# Complementing a greasy helix edged with charge: a nanobody against a UPF0033 domain-containing protein

The target was a bacterial UPF0033 domain-containing protein. The site addressed here posed a mixed chemical problem. Leucines and an isoleucine (L12, L16, I19) formed a hydrophobic strip running from a loop into a helix, while charged residues (D8, R11, R20, D23) stood around it. A binder had to cover the greasy strip without stranding those charges, and could also use the exposed backbone at H10 and R11. All structures and binding effects described here were calculated; none was measured in the laboratory.

Target sequence: MSQRHVLDCHRLLCPLPVIRVQDRVAQLAPGDELEAVCTDSGALSDIPAWCRLNGHQVLETRENDGEYVVVLRVGGDPA

The starting binder was a nanobody, numbered sequentially along the chain rather than by an antibody scheme. Its F33 (CDR1), T50 (CDR2) and W95 (CDR3) lay over the hydrophobic strip, and Y97 and D100 (CDR3) faced the R11 loop.

Starting nanobody sequence: EVQLVESGGGLVQAGGSLRLSCVASGITISDNFMAWYRQPPGNERDWVATIFRHMPYYADSVKGRFTVSRDNAKNTLYLQMNSLEPEDTATYYCWDYDNDIWGQGTLVTVSS

Predicted starting complex, target first:
Amino acid sequence: MSQRHVLDCHRLLCPLPVIRVQDRVAQLAPGDELEAVCTDSGALSDIPAWCRLNGHQVLETRENDGEYVVVLRVGGDPA
Amino acid sequence: EVQLVESGGGLVQAGGSLRLSCVASGITISDNFMAWYRQPPGNERDWVATIFRHMPYYADSVKGRFTVSRDNAKNTLYLQMNSLEPEDTATYYCWDYDNDIWGQGTLVTVSS
């Protein structure tokens, strides 16, 4: 069963949100979902670009009141 | 009292090496998300390197030349800088994301 995890990326300066996402995804299984909550608008381009290069799927992006959210699904075969 | 204090900066010739230290007091940094940033004269602060747990990450411009490491026994973050170039001239800052504190910076000047 896939699970959605929330990752706090508030205050992380570019490019650190991608680094934090990368570290967390390494601990997740294929099919798991990760919601990265960022305050750097660059995250809306950086995290999806990272996902494309690494075989992860962007499910959603949101923007509200200075928060920039990217939801991704971890790619690859289920563990 | 919590603080980060950088040291090890100075004047060095191109091609030279320096090791920067960031000593933490009032906190333990062993598992913290730590980073080095640098601010060239008249420019914005740029990311250099990060260590999270035991995994290092580097900006493309320093990859292969700089090494970030952490000594938990000394509560100190290091940045080993090799093959320095004039473009590396900047004030280098240590940042602890978990505690939201910056050091005061240490100036590195690389002459040609």

## Step 1: F33V, T50W, W95M

Three mutations were made where the nanobody met the strip. F33 and W95 both packed against target L12 and L16, and T50 touched L16 and I19. The combination was predicted to impair binding, and the parent sequence was retained. The model gave no reliable placement for the variant, so its new contacts could not be read. A plausible reason is poor fit, since bulk was added at one position and aromatic rings were removed at two, but the three effects cannot be separated.

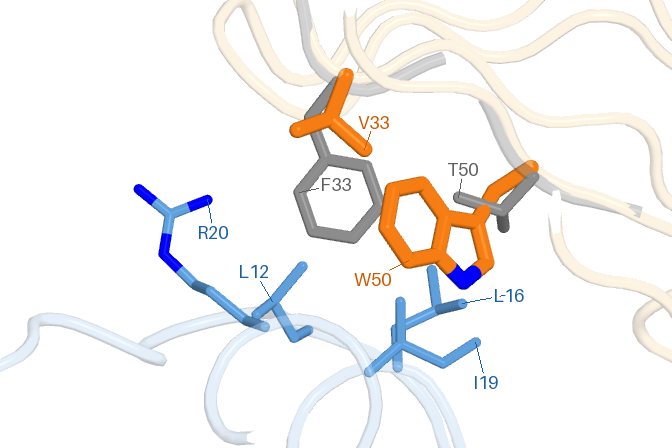
T50W and F33V laid onto the parent pose, near target L12, L16, I19 and R20 (old side chains gray, new ones orange, target residues blue). These views use one predicted model apiece and draw its polar contacts as dashes; some don't hold up in repeat predictions, and the text doesn't count them.

## Step 2: Y57R

Y57, in CDR2, packed against I19 of the target helix. Y57R replaced its aromatic ring with a flexible, positively charged chain. Alone, this mutation was computed to be unfavorable, and Y57 stayed. The predicted complex was too uncertain to show where R57 went. The loss probably reflects the poor match between a charged group and I19, although D23 nearby might have been expected to attract it.

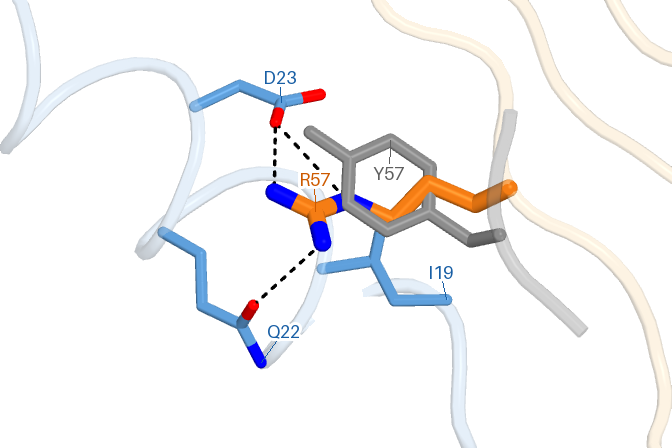
Y57R beside target I19, Q22 and D23.

## Step 3: F52N, Y57N, Y97G

F52 (CDR2) packed on D23, and Y57 on I19. Y97 did more: its side chain hydrogen-bonded to the backbone of H10, its own backbone bonded to R11, and its ring packed on R11, L12 and R20. Two asparagines and a glycine replaced them. The variant underperformed the parent sequence in silico and was not carried forward. No trustworthy interface emerged. Three aromatic rings had gone at once, which likely cost packing, but the step could not apportion the loss.

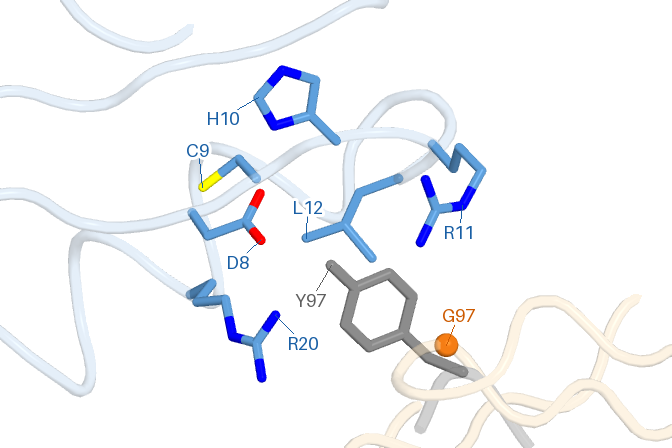
Y97G at the site lined by target D8, C9, H10, R11, L12 and R20.

## Step 4: T50P, Y97F, D100E

T50P altered the CDR2 residue over L16 and I19. Y97F kept the ring but removed the hydroxyl, and D100E lengthened the acid that formed a salt bridge with R11. Predicted binding was weaker, so all three were dropped. The modelled pose was again unreliable. Loss of the tyrosine hydroxyl could have contributed, as could proline's rigidity; the result did not distinguish them.

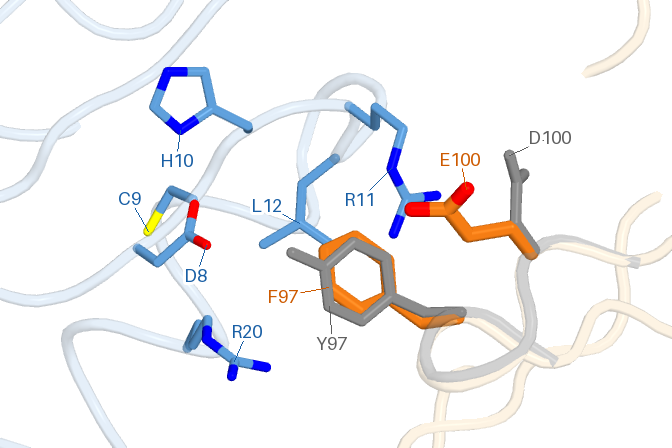
Y97F and D100E laid onto the parent pose, with target D8, C9, H10, R11, L12 and R20.

## Step 5: F52H, Y57S, Y97S

The same three aromatic positions as in step 3 were changed, now to histidine and two serines. In the parent sequence they covered D23, I19 and the H10–L12 loop respectively. The outcome was a predicted loss, and the parent sequence stood. The contacts of the new residues could not be resolved with confidence. Serine is small and polar, so reduced hydrophobic cover is a reasonable inference, but only for the set as a whole.

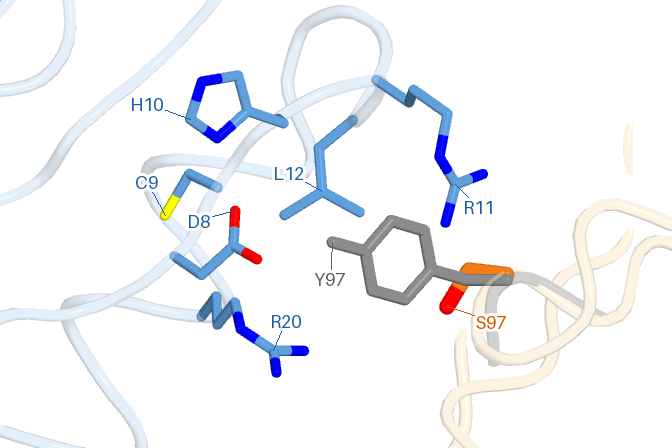
Y97S laid onto the parent pose, facing target D8, C9, H10, R11, L12 and R20.

## Step 6: F33D, F52H, Y57T

F33D put a negative charge where a phenyl ring had packed on L12 and L16. F52H and Y57T changed the CDR2 residues over D23 and I19. This combination was predicted to impair binding and was set aside. No dependable arrangement was available to explain it in detail. Placing a carboxylate against two leucines is chemically unfavorable and may have contributed, alongside the smaller side chain at 57.

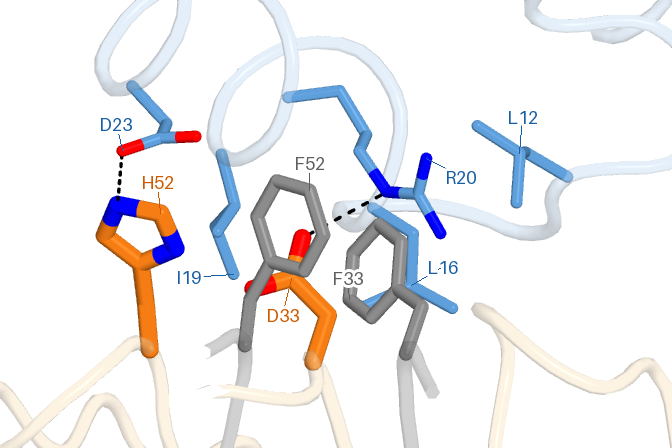
F33D and F52H near target L12, L16, I19, R20 and D23.

## Step 7: T50R, R53H, D100S

T50R introduced a long cation over L16 and I19. R53H changed a CDR2 residue that made only marginal contact with D23 and Q27, and D100S removed the acid paired with R11. Together they were computed to be unfavorable, leaving the parent sequence unchanged. The model could not place the complex securely. A charge over the hydrophobic strip and a lost salt bridge are both possible causes, untested separately here.

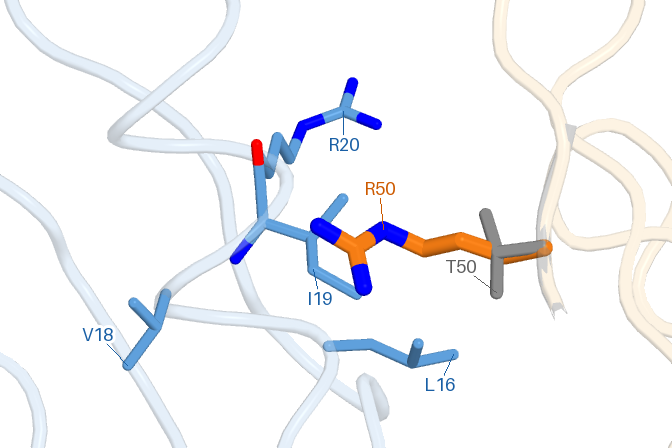
T50R laid onto the parent pose, with target L16, V18, I19 and R20.

## Step 8: Y97G

This step isolated one mutation from step 3. Y97G removed the whole side chain that had bonded to the H10 backbone and packed on R11, L12 and R20. By itself it weakened predicted binding, and Y97 was kept. The glycine variant had no well-defined predicted interface. Because nothing else changed, the loss could be assigned to position 97, most simply through the missing aromatic surface and side-chain hydrogen bond.

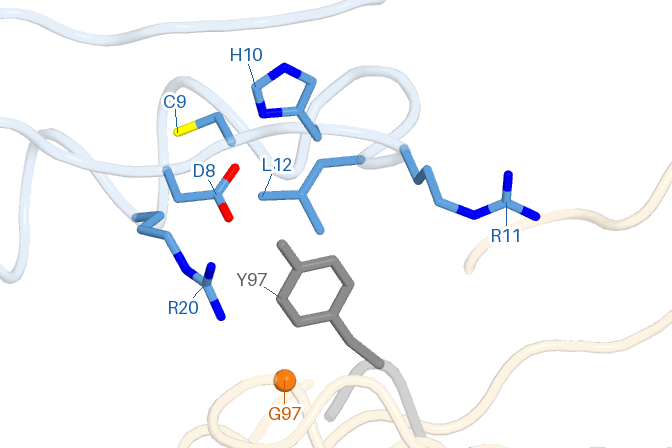
Y97G alone, beside target D8, C9, H10, R11, L12 and R20.

## Step 9: D100S

D100 packed on R11 and formed a salt bridge with it. D100S, made alone, exchanged the negative charge for a small hydroxyl. Predicted binding was essentially unchanged, so the parent sequence kept its aspartate. S100 formed a hydrogen bond to R11 in place of the salt bridge. That remaining polar contact may have compensated for the lost charge pairing.

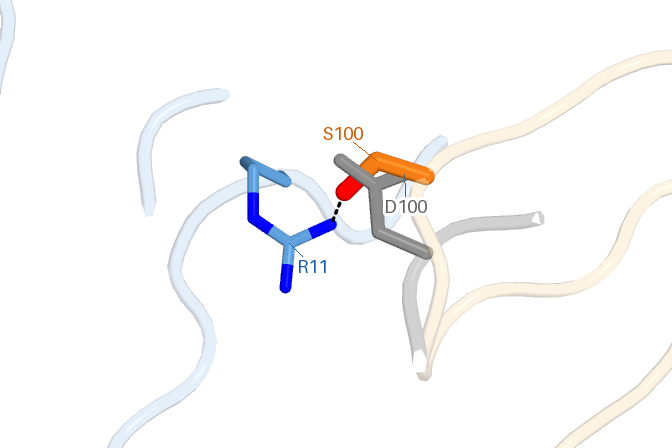
D100S opposite target R11.

## Step 10: W95Y

W95, in CDR3, packed its large ring system on L12 and L16. W95Y kept an aromatic residue but made it smaller and added a hydroxyl. The single mutation underperformed in silico, and tryptophan remained. The new pose was not defined well enough to trace Y95. The likeliest explanation is less hydrophobic cover over the two leucines.

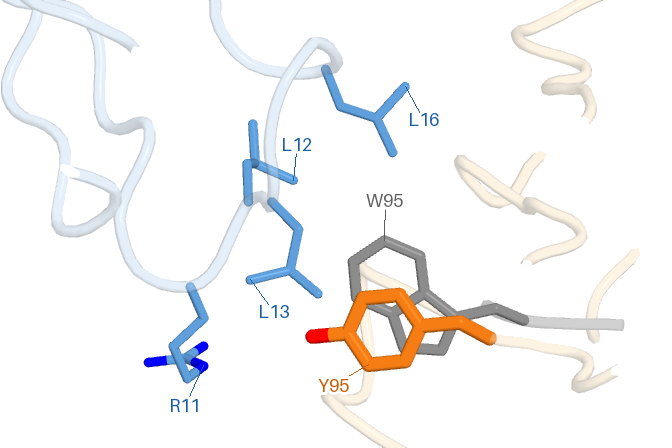
W95Y near target R11, L12, L13 and L16.

## Step 11: F52L, R53G, D100E

F52L exchanged an aromatic for an aliphatic residue beside D23. R53G deleted a side chain with only glancing contact to D23 and Q27, and D100E lengthened the partner of R11. The set was computed to be neutral and was not adopted. L52 still packed on D23, and E100 kept both its packing and its salt bridge with R11. G53 made no lasting contact, while Y57 gained a hydrogen bond to D23. The preserved contacts fit the small net effect.

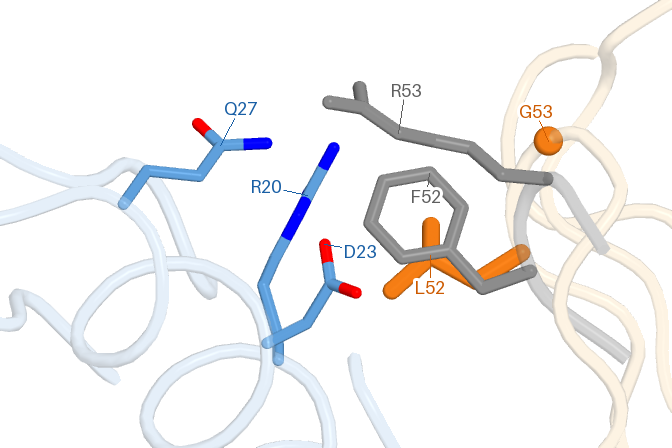
F52L and R53G near target R20, D23 and Q27.

## Step 12: A35W

A35, at the end of CDR1, only grazed L16. A35W put the largest natural side chain in place of one of the smallest. This was predicted to impair binding, and alanine was retained. The variant's interface could not be assigned with confidence. Crowding is the probable cause, since the tryptophan needed far more room.

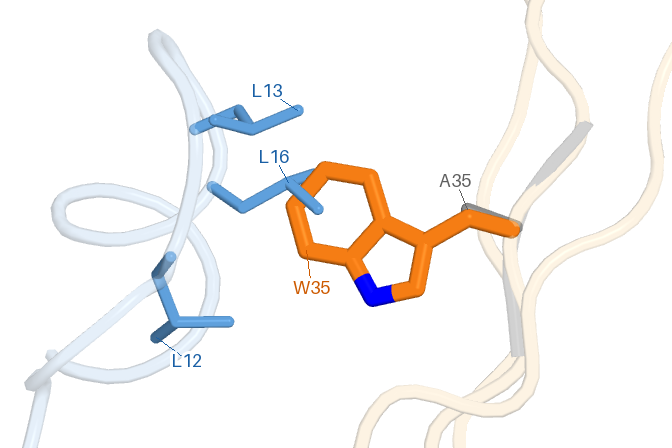
A35W laid onto the parent pose, with target L12, L13 and L16.

## Step 13: F33Y, F52Y, Y57V

Here F33Y and F52Y added hydroxyls to the rings over L12/L16 and D23, while Y57V replaced the ring on I19 with a short aliphatic chain. Predicted binding was weaker, and none of the three was carried forward. The model again offered no firm contacts. A polar hydroxyl near the leucines may have been unwelcome, but the smaller residue at 57 is an equally possible cause.

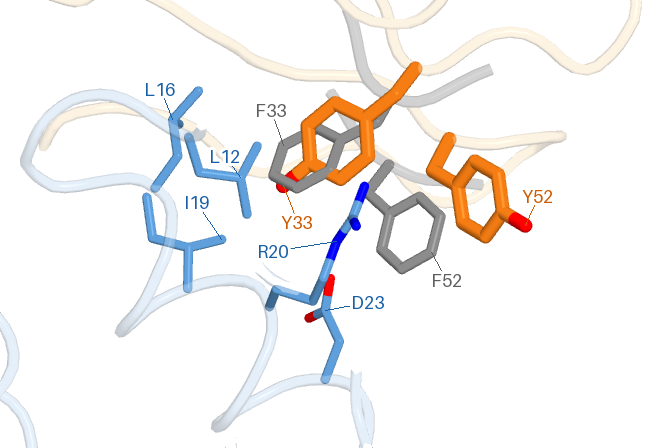
F33Y and F52Y near target L12, L16, I19, R20 and D23.

## Step 14: R53K, Y57H, Y97F

R53K preserved a positive charge at the edge of the site. Y57H changed the residue on I19, and Y97F again removed the hydroxyl that had bonded to the H10 backbone. The combination outperformed its parent in silico and became the new parent sequence. K53 packed on Q27, while H57 kept I19 and gained a hydrogen bond to D23. F97 lost both hydrogen bonds and its R11 packing, but packed on D8, L12 and R20. M55 also reached D23, while Y37 and W102 lost L13 and W95 lost L16. The new CDR2 contacts may have offset the losses, though the gain belonged to the set.

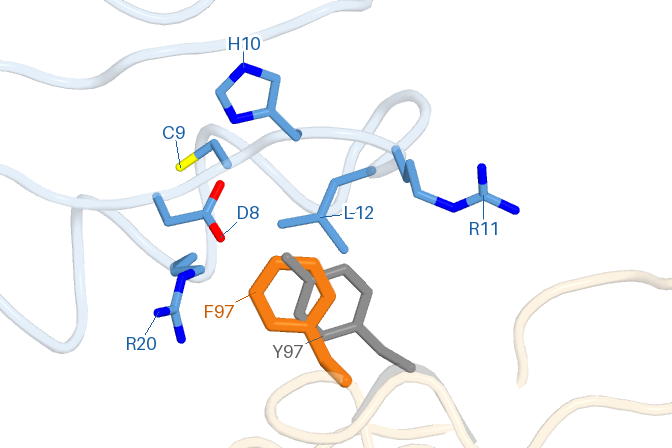
Y97F beside target D8, C9, H10, R11, L12 and R20.

## Step 15: N32H, F52E, F97W

N32 had no steady target contact, F52 packed on D23, and F97 on D8, L12 and R20. The mutations gave a histidine, an acid and a larger aromatic. The set brought a predicted gain and was adopted. H32 still made no steady contact. E52 formed a salt bridge with R20, despite lying close to the like-charged D23. W97 packed on D8, R11, L12 and R20, its side chain bonding to the H10 backbone and its own backbone to R11. F33 shifted from I19 to L12 and L16, and H57 now packed on D23. Charge pairing and wider aromatic contact plausibly helped, in unknown proportion.

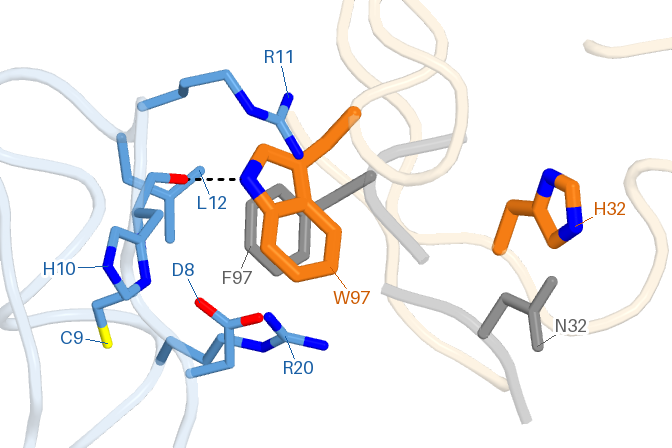
F97W and N32H, with target D8, C9, H10, R11, L12 and R20.

## Step 16: T50K, M55A, D100E

In this parent sequence T50 packed on L16, M55 on D23, and D100 both packed on and formed a salt bridge with R11. T50K added a cation, M55A shortened a side chain, and D100E lengthened the acid. The result was a large predicted loss, and all three were rejected. No credible interface was recovered. A lysine charge against L16 is a likely contributor, but the missing M55 contact cannot be excluded.

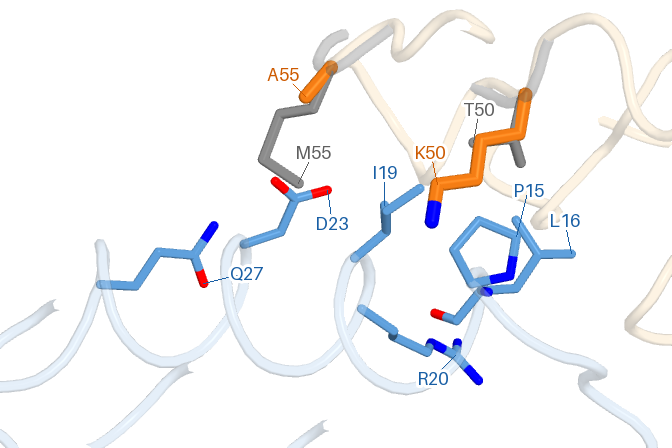
T50K and M55A laid onto the parent pose, near target P15, L16, I19, R20, D23 and Q27.

## Step 17: T50M

T50M replaced the small, polar threonine over L16 with a longer, uncharged and more hydrophobic residue. Alone, it was predicted to improve binding and was carried forward. M50 kept the packing on L16. Greater hydrophobic contact is the natural inference, although the list of contacts at this position did not change.

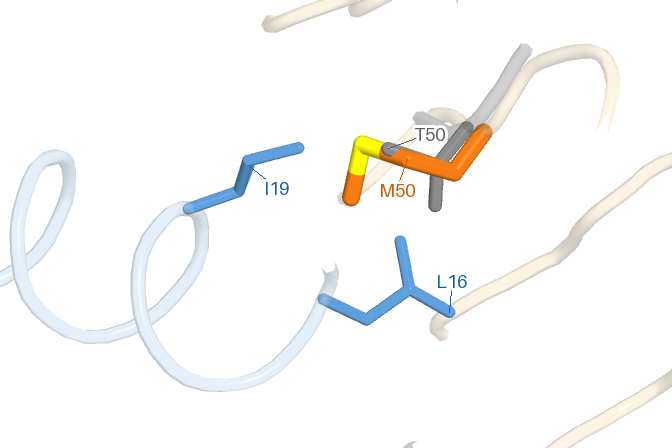
T50M beside target L16 and I19.

## The final design

The last parent sequence was the overall best, with a large predicted improvement over the start. It carried N32H, T50M, F52E, R53K, Y57H and Y97W.

Final nanobody sequence: EVQLVESGGGLVQAGGSLRLSCVASGITISDHFMAWYRQPPGNERDWVAMIEKHMPHYADSVKGRFTVSRDNAKNTLYLQMNSLEPEDTATYYCWDWDNDIWGQGTLVTVSS

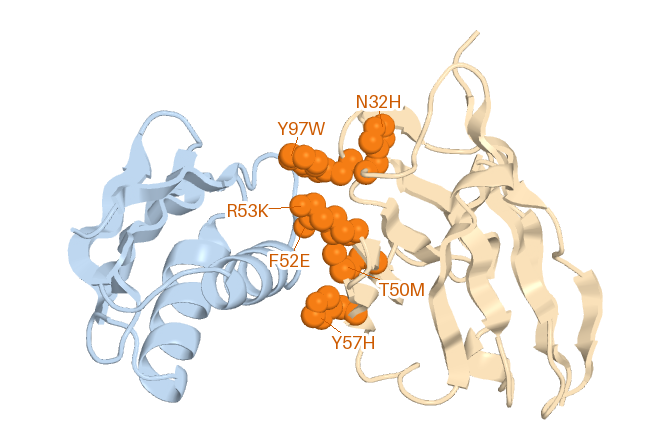
The whole final complex, with the target pale blue, the nanobody pale orange, and the side chains that differ from the start as orange spheres.

## What this target wants from a binder

The predictions favor a hydrophobic centre with polar contacts at its edge. Over L12 and L16, they favor keeping F33 and W95: W95Y lost on its own, while the changes at F33 failed only in combinations. Framework W47 supported this centre by packing on P15, L16 and I19. Position 50 suited uncharged, flexible methionine; the sets containing tryptophan, proline, arginine or lysine there all lost. Position 35 is best left small.

Position 97 needs a broad aromatic residue. Glycine failed alone, and tryptophan combined packing on D8, R11, L12 and R20 with hydrogen bonds at H10 and R11. Phenylalanine had mixed results in different sets. At position 57, histidine could serve both I19 and D23, whereas arginine lost alone. Glutamate at 52 could pair with R20, with some doubt because D23 is close. An acid at 100 suits R11, but serine was nearly equivalent, so this salt bridge seems helpful rather than decisive.

The main things to avoid are charge over the leucines, loss of aromatic surface at 95 or 97, and excess bulk at 35. The contributions of H32 and K53 remain unresolved, because neither was tested alone.